Client: The target is an integrase from Hydrogenophaga, possibly a single domain of it: MNLASRQRPHRTPSVKDVARIRSQLEHSISDCPSDAAQRLRKKIAQTRSPQELWLLRNDAYQLISQQHDQSVAADRINRLIRFFEGWLDPKQLVRIK

The starting antibody Fv, numbered sequentially along each chain, is: VH: QVQLVQSGAEVKKPGSSVKVSCKASGGTLSLTPVSWVRQAPGQGLEWMGWIFTSSGKTNYAQKFQGRVIITADESSNTAYMELNSLKSEDTAVYYCAKRQYRGYSDGGYTIWRMKTIWGQGTMVTVSS VL: DIVLTQTPLSLPVSLGDQASISCRSSQSLLNSNGVTFLHWYLQKPGQSPKLLIYKVSNRASGVPDRFSGSGSGTDFTLKISRVEAEDLGVYFCSQHDDDGRLTFGAGTKLELK

In silico complex, binder last:
Amino acid sequence: MNLASRQRPHRTPSVKDVARIRSQLEHSISDCPSDAAQRLRKKIAQTRSPQELWLLRNDAYQLISQQHDQSVAADRINRLIRFFEGWLDPKQLVRIK
Amino acid sequence: QVQLVQSGAEVKKPGSSVKVSCKASGGTLSLTPVSWVRQAPGQGLEWMGWIFTSSGKTNYAQKFQGRVIITADESSNTAYMELNSLKSEDTAVYYCAKRQYRGYSDGGYTIWRMKTIWGQGTMVTVSS
Amino acid sequence: DIVLTQTPLSLPVSLGDQASISCRSSQSLLNSNGVTFLHWYLQKPGQSPKLLIYKVSNRASGVPDRFSGSGSGTDFTLKISRVEAEDLGVYFCSQHDDDGRLTFGAGTKLELK
């Protein structure tokens, strides 16, 4: 405790916490059959950080919008936000119109 | 496999309201929206609106804006369409529908193709 | 709203004929992602519509190879290479935009001569 500061402690997500986030992101593209979707699934499976998983939502959005439309993509990505709450800065968790 | 089962036929007077239900079985209403589409006797298909059942977000066709209310109850896996201020020209079959991808095996790998799932339709007759 | 105009409105055929149905949109259906959400449905009497073709040219689940779709921009075509009795009914084109807002063509009735 020699580094006392006014900064809040950063908590580390457990393996179960990351797995829950990963599962939700995988589910969001579960009906996207393209080669790009398969590559994204592999990338999601290898990703262990909430921040990095959140960044992958951009690729998910694009795939879903091409498969369905932007309204479906926005709905699915916005539903991910609650699983990232507590792990990322709330200012990053911006909803898509 | 998902099936959509709608409530039964209704006879209504002008100026009244109708609420049609659409219950999913064998799956959930998630991932894609539930759309409502109607068809007057002998006429074509007319989109009324959609709902994302998880968020409750809706989008309505301009023609029905202000008269249609689409809702959902996620716990009962059911969507609803309510049409107010009924007129004789609202006499139609009302359908709920959604998109789904289905995978099947072909030569040792899975191929995905879209299908649509439609309810059986609900006849609403508006007569004086 | 985007208007879809189908021709012909009625298409009499003999079984085994090739059939072709046109759908023209009031504006280009090519969206900012380079995708076109133009679809075809068949509705048989007393039944709900059934998806045949989605995104211009992709056959839906369970749809036989004799159905094909083509086109781009504003002009789209559904073809049936050999009409069978089960193909009789009303064909609709439809489109949706990026907000999922749908419109439908007026329909083309495929019927026996």

Consultant: Every structure and binding effect here, however plausible, is computed rather than measured.

Client: What happens with VH F52Y, VH R99P and VL D97S together?

Consultant: VH Phe52 rests against target Ser71, Val72 and Asp75, while VH Arg99 forms a salt bridge with target Asp69, which VL Asp97 only grazes. Predicted binding is much weaker, and no reliable pose emerges. Proline cannot keep the salt bridge and may distort CDR-H3, but the changes cannot be judged separately.

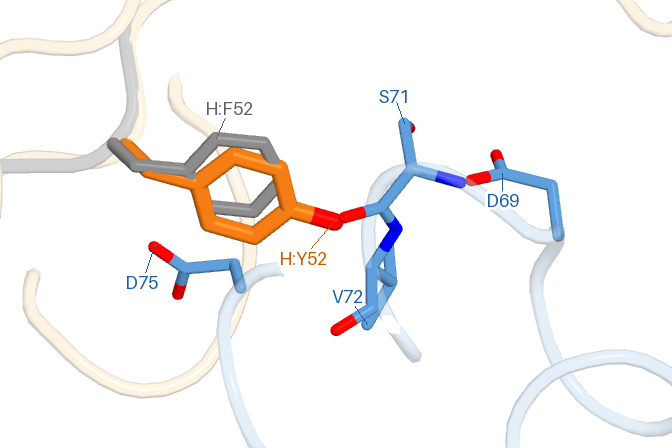
VH F52Y overlaid on the reference pose near target Asp69, Ser71, Val72 and Asp75, with old side chains gray, new ones orange and target residues blue. The close-ups each come from a single predicted structure, whose polar contacts are dashed; the description keeps to bonds found in a majority of the models.

Client: And VH L31D?

Consultant: VH Leu31 lies against target His27 and Arg76, with a backbone hydrogen bond to the latter. The change is predicted to be neutral. Aspartate keeps that bond and pairs with target Arg79, but lost packing and a lost VH Ser55 bond to target Asp75 may offset the gain.

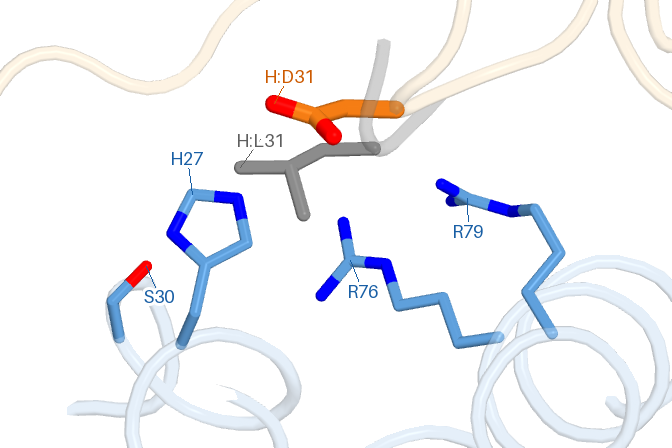
VH L31D with target His27, Ser30, Arg76 and Arg79.

Client: What about VH S55F?

Consultant: VH Ser55 hydrogen-bonds to target Asp75. Predicted binding is essentially unchanged. The ring settles against target Asn78, Arg79 and Arg95, while VH Ser54 takes over the bond to Asp75, which may explain the tolerance.

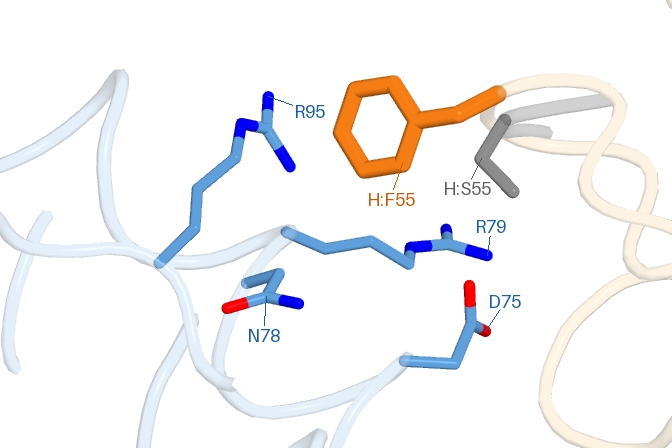
VH S55F with target Asp75, Asn78, Arg79 and Arg95.

Client: How does VH I111S fare?

Consultant: VH Ile111, in CDR-H3, has no lasting contact with the target. Predicted binding is stronger, and this variant becomes the reference. Serine makes no lasting contact either, so the contacts leave the gain unexplained.

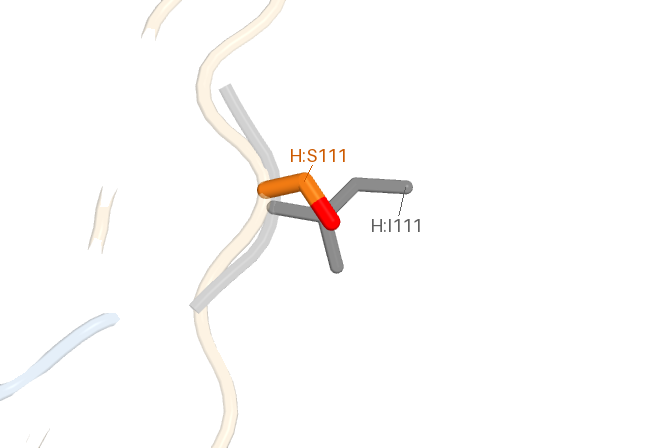
VH I111S, with no target residue close enough to draw.

Client: Suppose we add VH W112Y, VL F37Y and VL D98S?

Consultant: VH Trp112 sits on target Pro33, and VL Phe37 on target His68 and Asp69. VL Asp98 touches target Gln70 and bonds backbone to backbone with it and Ser71. The set is computed to be strongly unfavorable. Both tyrosines keep the packing, and VL Tyr37 adds bonds to the target backbone, but the Gln70 bond disappears, as does VL Asn33's bond to target Ser65. Those losses may outweigh the additions.

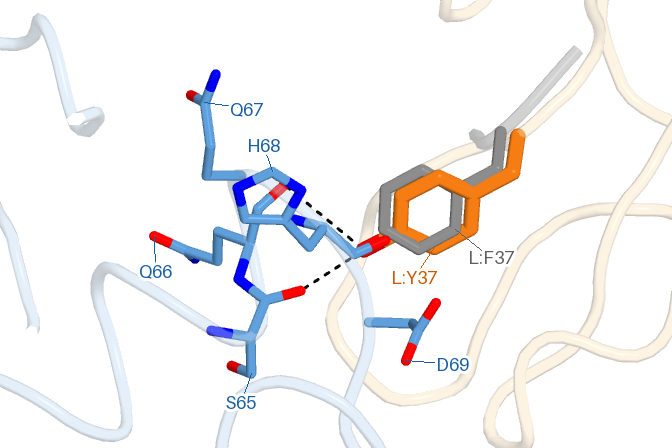
VL F37Y with target Ser65 through Asp69.

Client: What of VH L31W and F52Y with VL F37R?

Consultant: The old residues cover target His27 and Arg76; Ser71, Val72 and Asp75; and His68 and Asp69, respectively. Predicted binding is weaker. All three replacements add hydrogen bonds, and the tryptophan also reaches target Ser28 and Arg79. Burying polar groups means stripping away water, a cost these bonds may not repay.

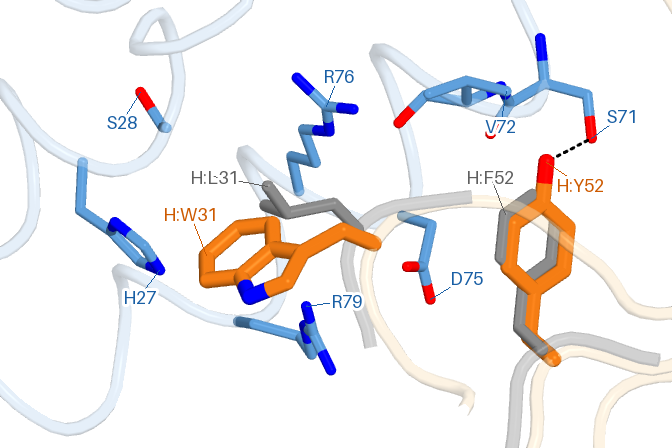
VH L31W and F52Y with target His27, Ser28, Ser71, Val72, Asp75, Arg76 and Arg79.

Client: And VH Y101L, VH W112F and VL N33L?

Consultant: VH Tyr101 spans target Asp31, Pro33 and Gln67, VH Trp112 meets Pro33, and VL Asn33 bonds to target Ser65. This combination is predicted to be deleterious. VH Leu101 retains only Asp31, VH Phe112 stays on Pro33, and VL Leu33 touches Ser65 and Gln66 without bonding. Reduced coverage and the missing bond could both contribute.

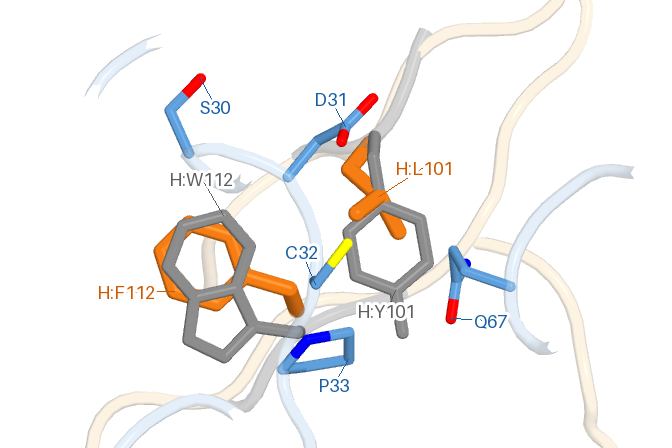
VH Y101L and W112F with target Ser30 through Pro33 and Gln67.

Client: Where do VH S30T, F52I and Y101H leave us?

Consultant: VH Ser30 brushes target Arg79, VH Phe52 covers target Ser71, Val72 and Asp75, and VH Tyr101 covers target Asp31, Pro33 and Gln67. The computed effect is neutral. The threonine has no steady contact, the isoleucine keeps only Asp75, and the histidine only Pro33. Shifts elsewhere may compensate: VH Pro33 meets Val72, and VL Phe37 trades target Asp69 for Gln66 and Gln67.

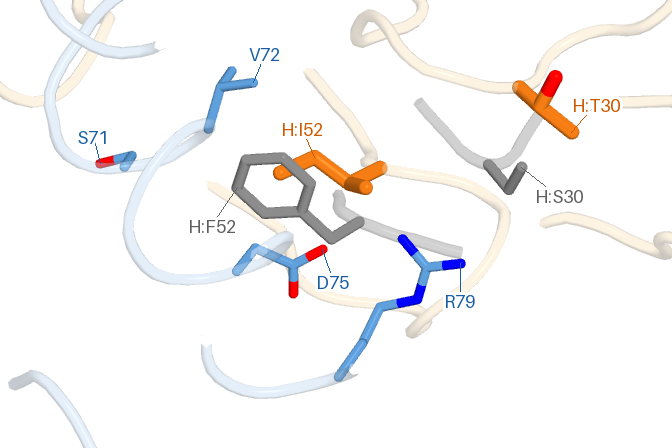
VH F52I and S30T with target Ser71, Val72, Asp75 and Arg79.

Client: What do VH L31D, P33R and G108R do?

Consultant: VH Leu31 contacts target His27 and Arg76, VH Pro33 skims target Val72, and VH Gly108 has no steady partner. The trio is computed to be favorable and becomes the reference. VH Asp31 pairs with target Arg79. VH Arg33 bonds to target Ser71 and takes over the Asp69 salt bridge from VH Arg99. VH Arg108 makes no steady contact, though neighboring Tyr109 gains target Ser30. Charge matching plausibly helps, but L31D alone was neutral earlier, and neither arginine's effect is isolated.

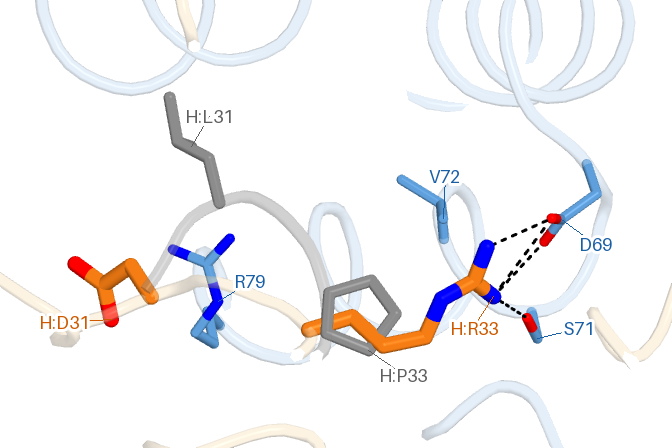
VH L31D and P33R with target Asp69, Ser71, Val72 and Arg79, the old binder overlaid on the new pose.

Client: How about VH D31E, VH S55N and VL G100R?

Consultant: VH Asp31 holds target Arg79, VH Ser55 now just grazes target Asp75, and VL Gly100 lies lightly against target Asp69 and Ser71. Predicted binding is far weaker, with no trustworthy pose. Glutamate preserves the charge, while arginine in place of glycine might crowd the interface, but the cause is unresolved.

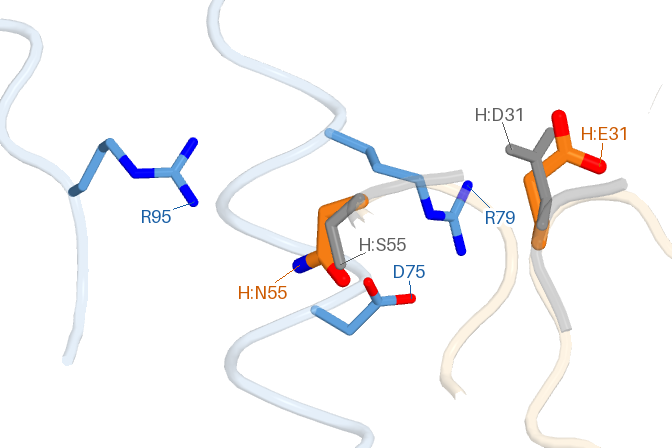
VH D31E and S55N overlaid on the reference pose near target Asp75, Arg79 and Arg95.

Client: And VH Y104M?

Consultant: VH Tyr104 only brushes target Ser30. The change is predicted to be neutral. Methionine finds no steady partner, and VH Trp112 loses target Asp31 and Pro33, apparently at little cost. Position 104 seems peripheral.

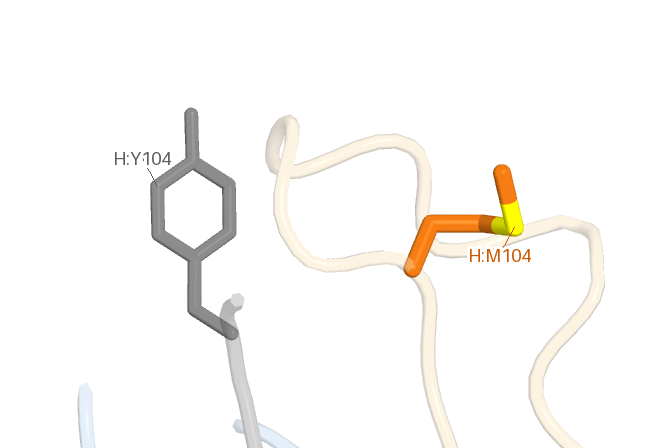
VH Y104M, the old binder overlaid on the new pose, with no target residue close enough to draw.

Client: What follows from VH D31Y, VH Y109T and VL D97L?

Consultant: VH Asp31 pairs with target Arg79, VH Tyr109 rests on target Ser30 and Arg41, and VL Asp97 grazes target Asp69. Together they are computed to be highly unfavorable. The pose shifts, the tyrosine touches Arg79 without a salt bridge, the threonine loses contact, and the leucine remains marginal. VH Tyr101 and Trp112 also leave target Asp31, so losses at several sites probably add up.

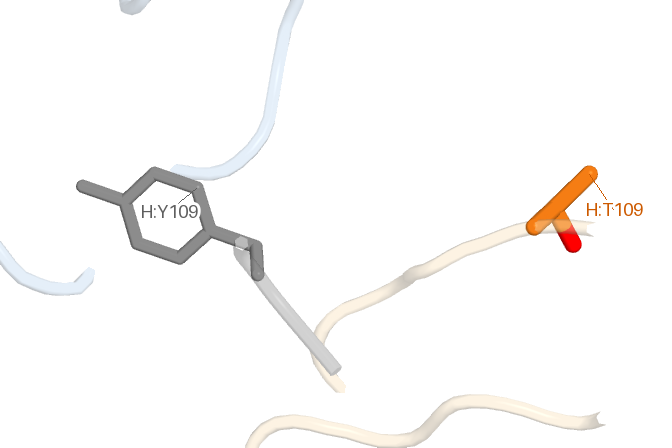
VH Y109T, the old binder overlaid on the new pose, with no target residue close enough to draw.

Client: What about VH W112I with VL F37L and D98Y?

Consultant: VH Trp112 covers target Asp31, Cys32, Pro33 and Arg41. VL Phe37 lies on target His68 and Asp69, and VL Asp98 bonds to the backbone of target Gln70 and Ser71. Predicted binding is much weaker. The isoleucine reaches only Asp31, the leucine keeps its partners, and the tyrosine gains target Ser65 and Asp69 but drops the Ser71 bond. Lost aromatic surface and disturbed backbone pairing are both plausible causes.

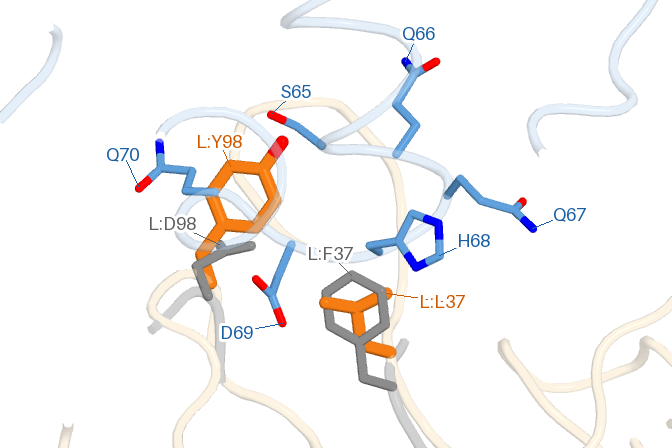
VL D98Y and F37L with target Ser65 through Gln70.

Client: And VL F37Y, D98E and G100L?

Consultant: All three old residues sit along target His68 to Ser71, the glycine only lightly. The set is predicted to be severely deleterious, and no dependable pose results. Every replacement is larger, so crowding is possible, though there are no contacts to confirm it.

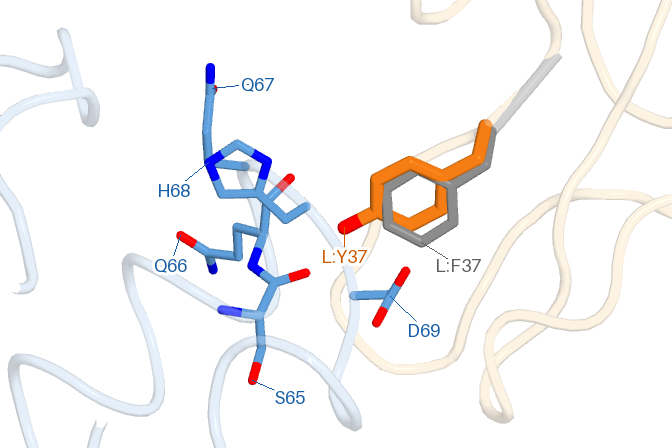
VL F37Y overlaid on the reference pose near target Ser65 through Asp69.

Client: How does VH G103I compare?

Consultant: VH Gly103 has no steady target contact. Predicted binding is weaker. Isoleucine has none either, while VH Tyr109 leaves target Ser30 and VL Asn33 regains target Ser65. The effect looks indirect, perhaps because CDR-H3 needs a backbone shape that glycine allows.

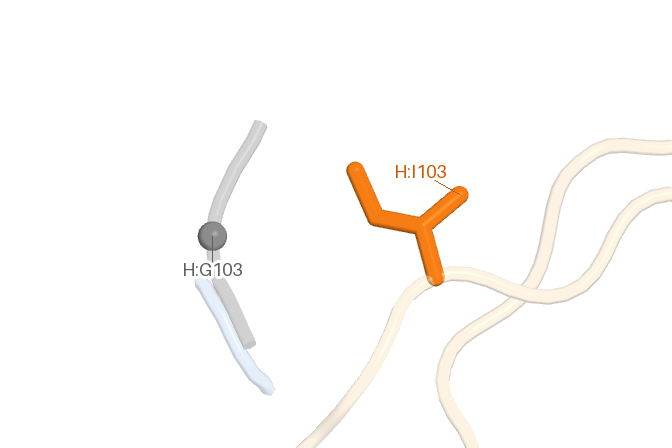
VH G103I, the old binder overlaid on the new pose, with no target residue close enough to draw.

Client: What does VH F52Y do by itself?

Consultant: VH Phe52 lies across target Ser71, Val72 and Asp75. The change is computed to be unfavorable. Tyrosine keeps that packing and hydrogen-bonds to Ser71 and the Val72 backbone, but VH Arg33 loses Ser71 and VH Tyr109 loses target Ser30. The hydroxyl may cost more to bury than its bonds return, consistent with both earlier variants carrying it.

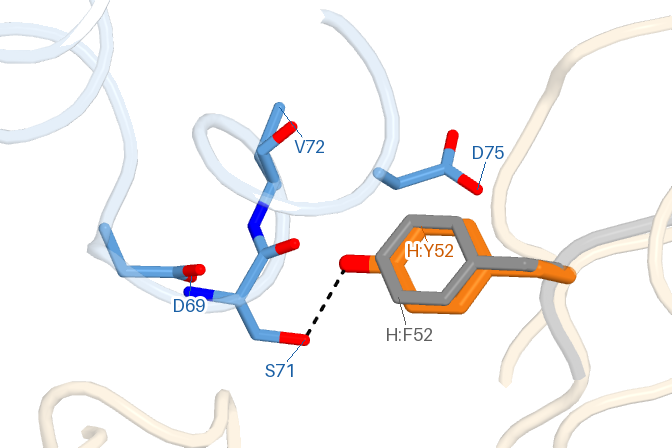
VH F52Y with target Asp69, Ser71, Val72 and Asp75.

Client: And VL F37S?

Consultant: VL Phe37 presses against target His68 and Asp69. The change is predicted to be strongly deleterious. Serine hardly reaches His68, and restored bonds from VH Ser55 to target Asp75 and VL His96 to Asp69 do not compensate. The ring probably supplies a close, nonpolar fit that a small polar group cannot.

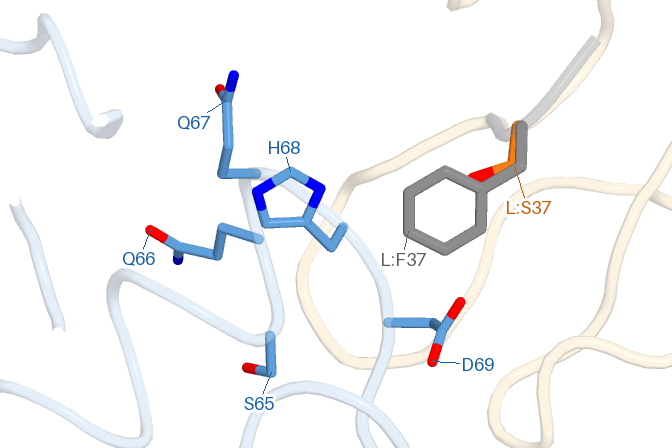
VL F37S with target Ser65 through Asp69.

Client: Which design comes out best, and what does this target want?

Consultant: The best carries VH L31D, P33R, G108R and I111S. Its predicted binding is far stronger than the start's, with a confidently modelled interface: VH: QVQLVQSGAEVKKPGSSVKVSCKASGGTLSDTRVSWVRQAPGQGLEWMGWIFTSSGKTNYAQKFQGRVIITADESSNTAYMELNSLKSEDTAVYYCAKRQYRGYSDGRYTSWRMKTIWGQGTMVTVSS VL: DIVLTQTPLSLPVSLGDQASISCRSSQSLLNSNGVTFLHWYLQKPGQSPKLLIYKVSNRASGVPDRFSGSGSGTDFTLKISRVEAEDLGVYFCSQHDDDGRLTFGAGTKLELK

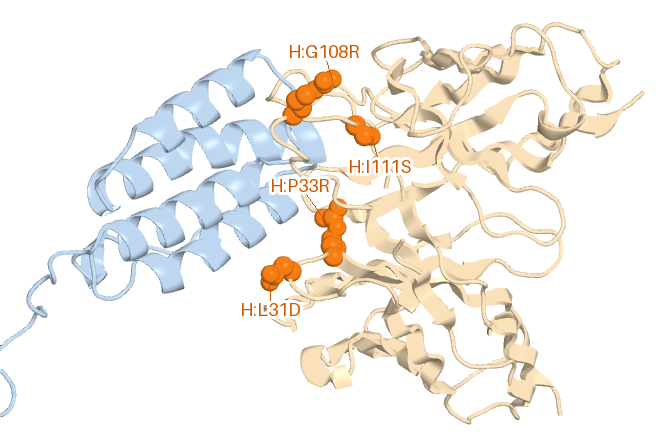
The final complex, with the target pale blue, the binder pale orange and side chains that differ from the start as orange spheres.

Consultant: The predictions favor a close fit along target Gln62 to Asp75. The clearest preference is for phenylalanine at VL 37, against His68 and Asp69, since every variant replacing it has weaker predicted binding. At VH 52 they favor a nonpolar side chain: phenylalanine beats tyrosine, and isoleucine is tolerated within one combination.

Evidence from grouped changes supports VH Arg33 facing target Asp69, VH Asp31 facing target Arg79, and VL Asp98 pairing with the backbone of target Gln70 and Ser71. It also suggests keeping the aromatic VH Tyr109 and Trp112 over target Ser30 to Pro33 and Arg41. Within CDR-H3, the predictions favor Ser111 and Gly103, although neither steadily touches the target.

They argue against shrinking VL Phe37, adding a hydroxyl at VH 52 and, less certainly, putting bulk at VL Gly100. Extra hydrogen bonds alone are no assurance of stronger predicted binding.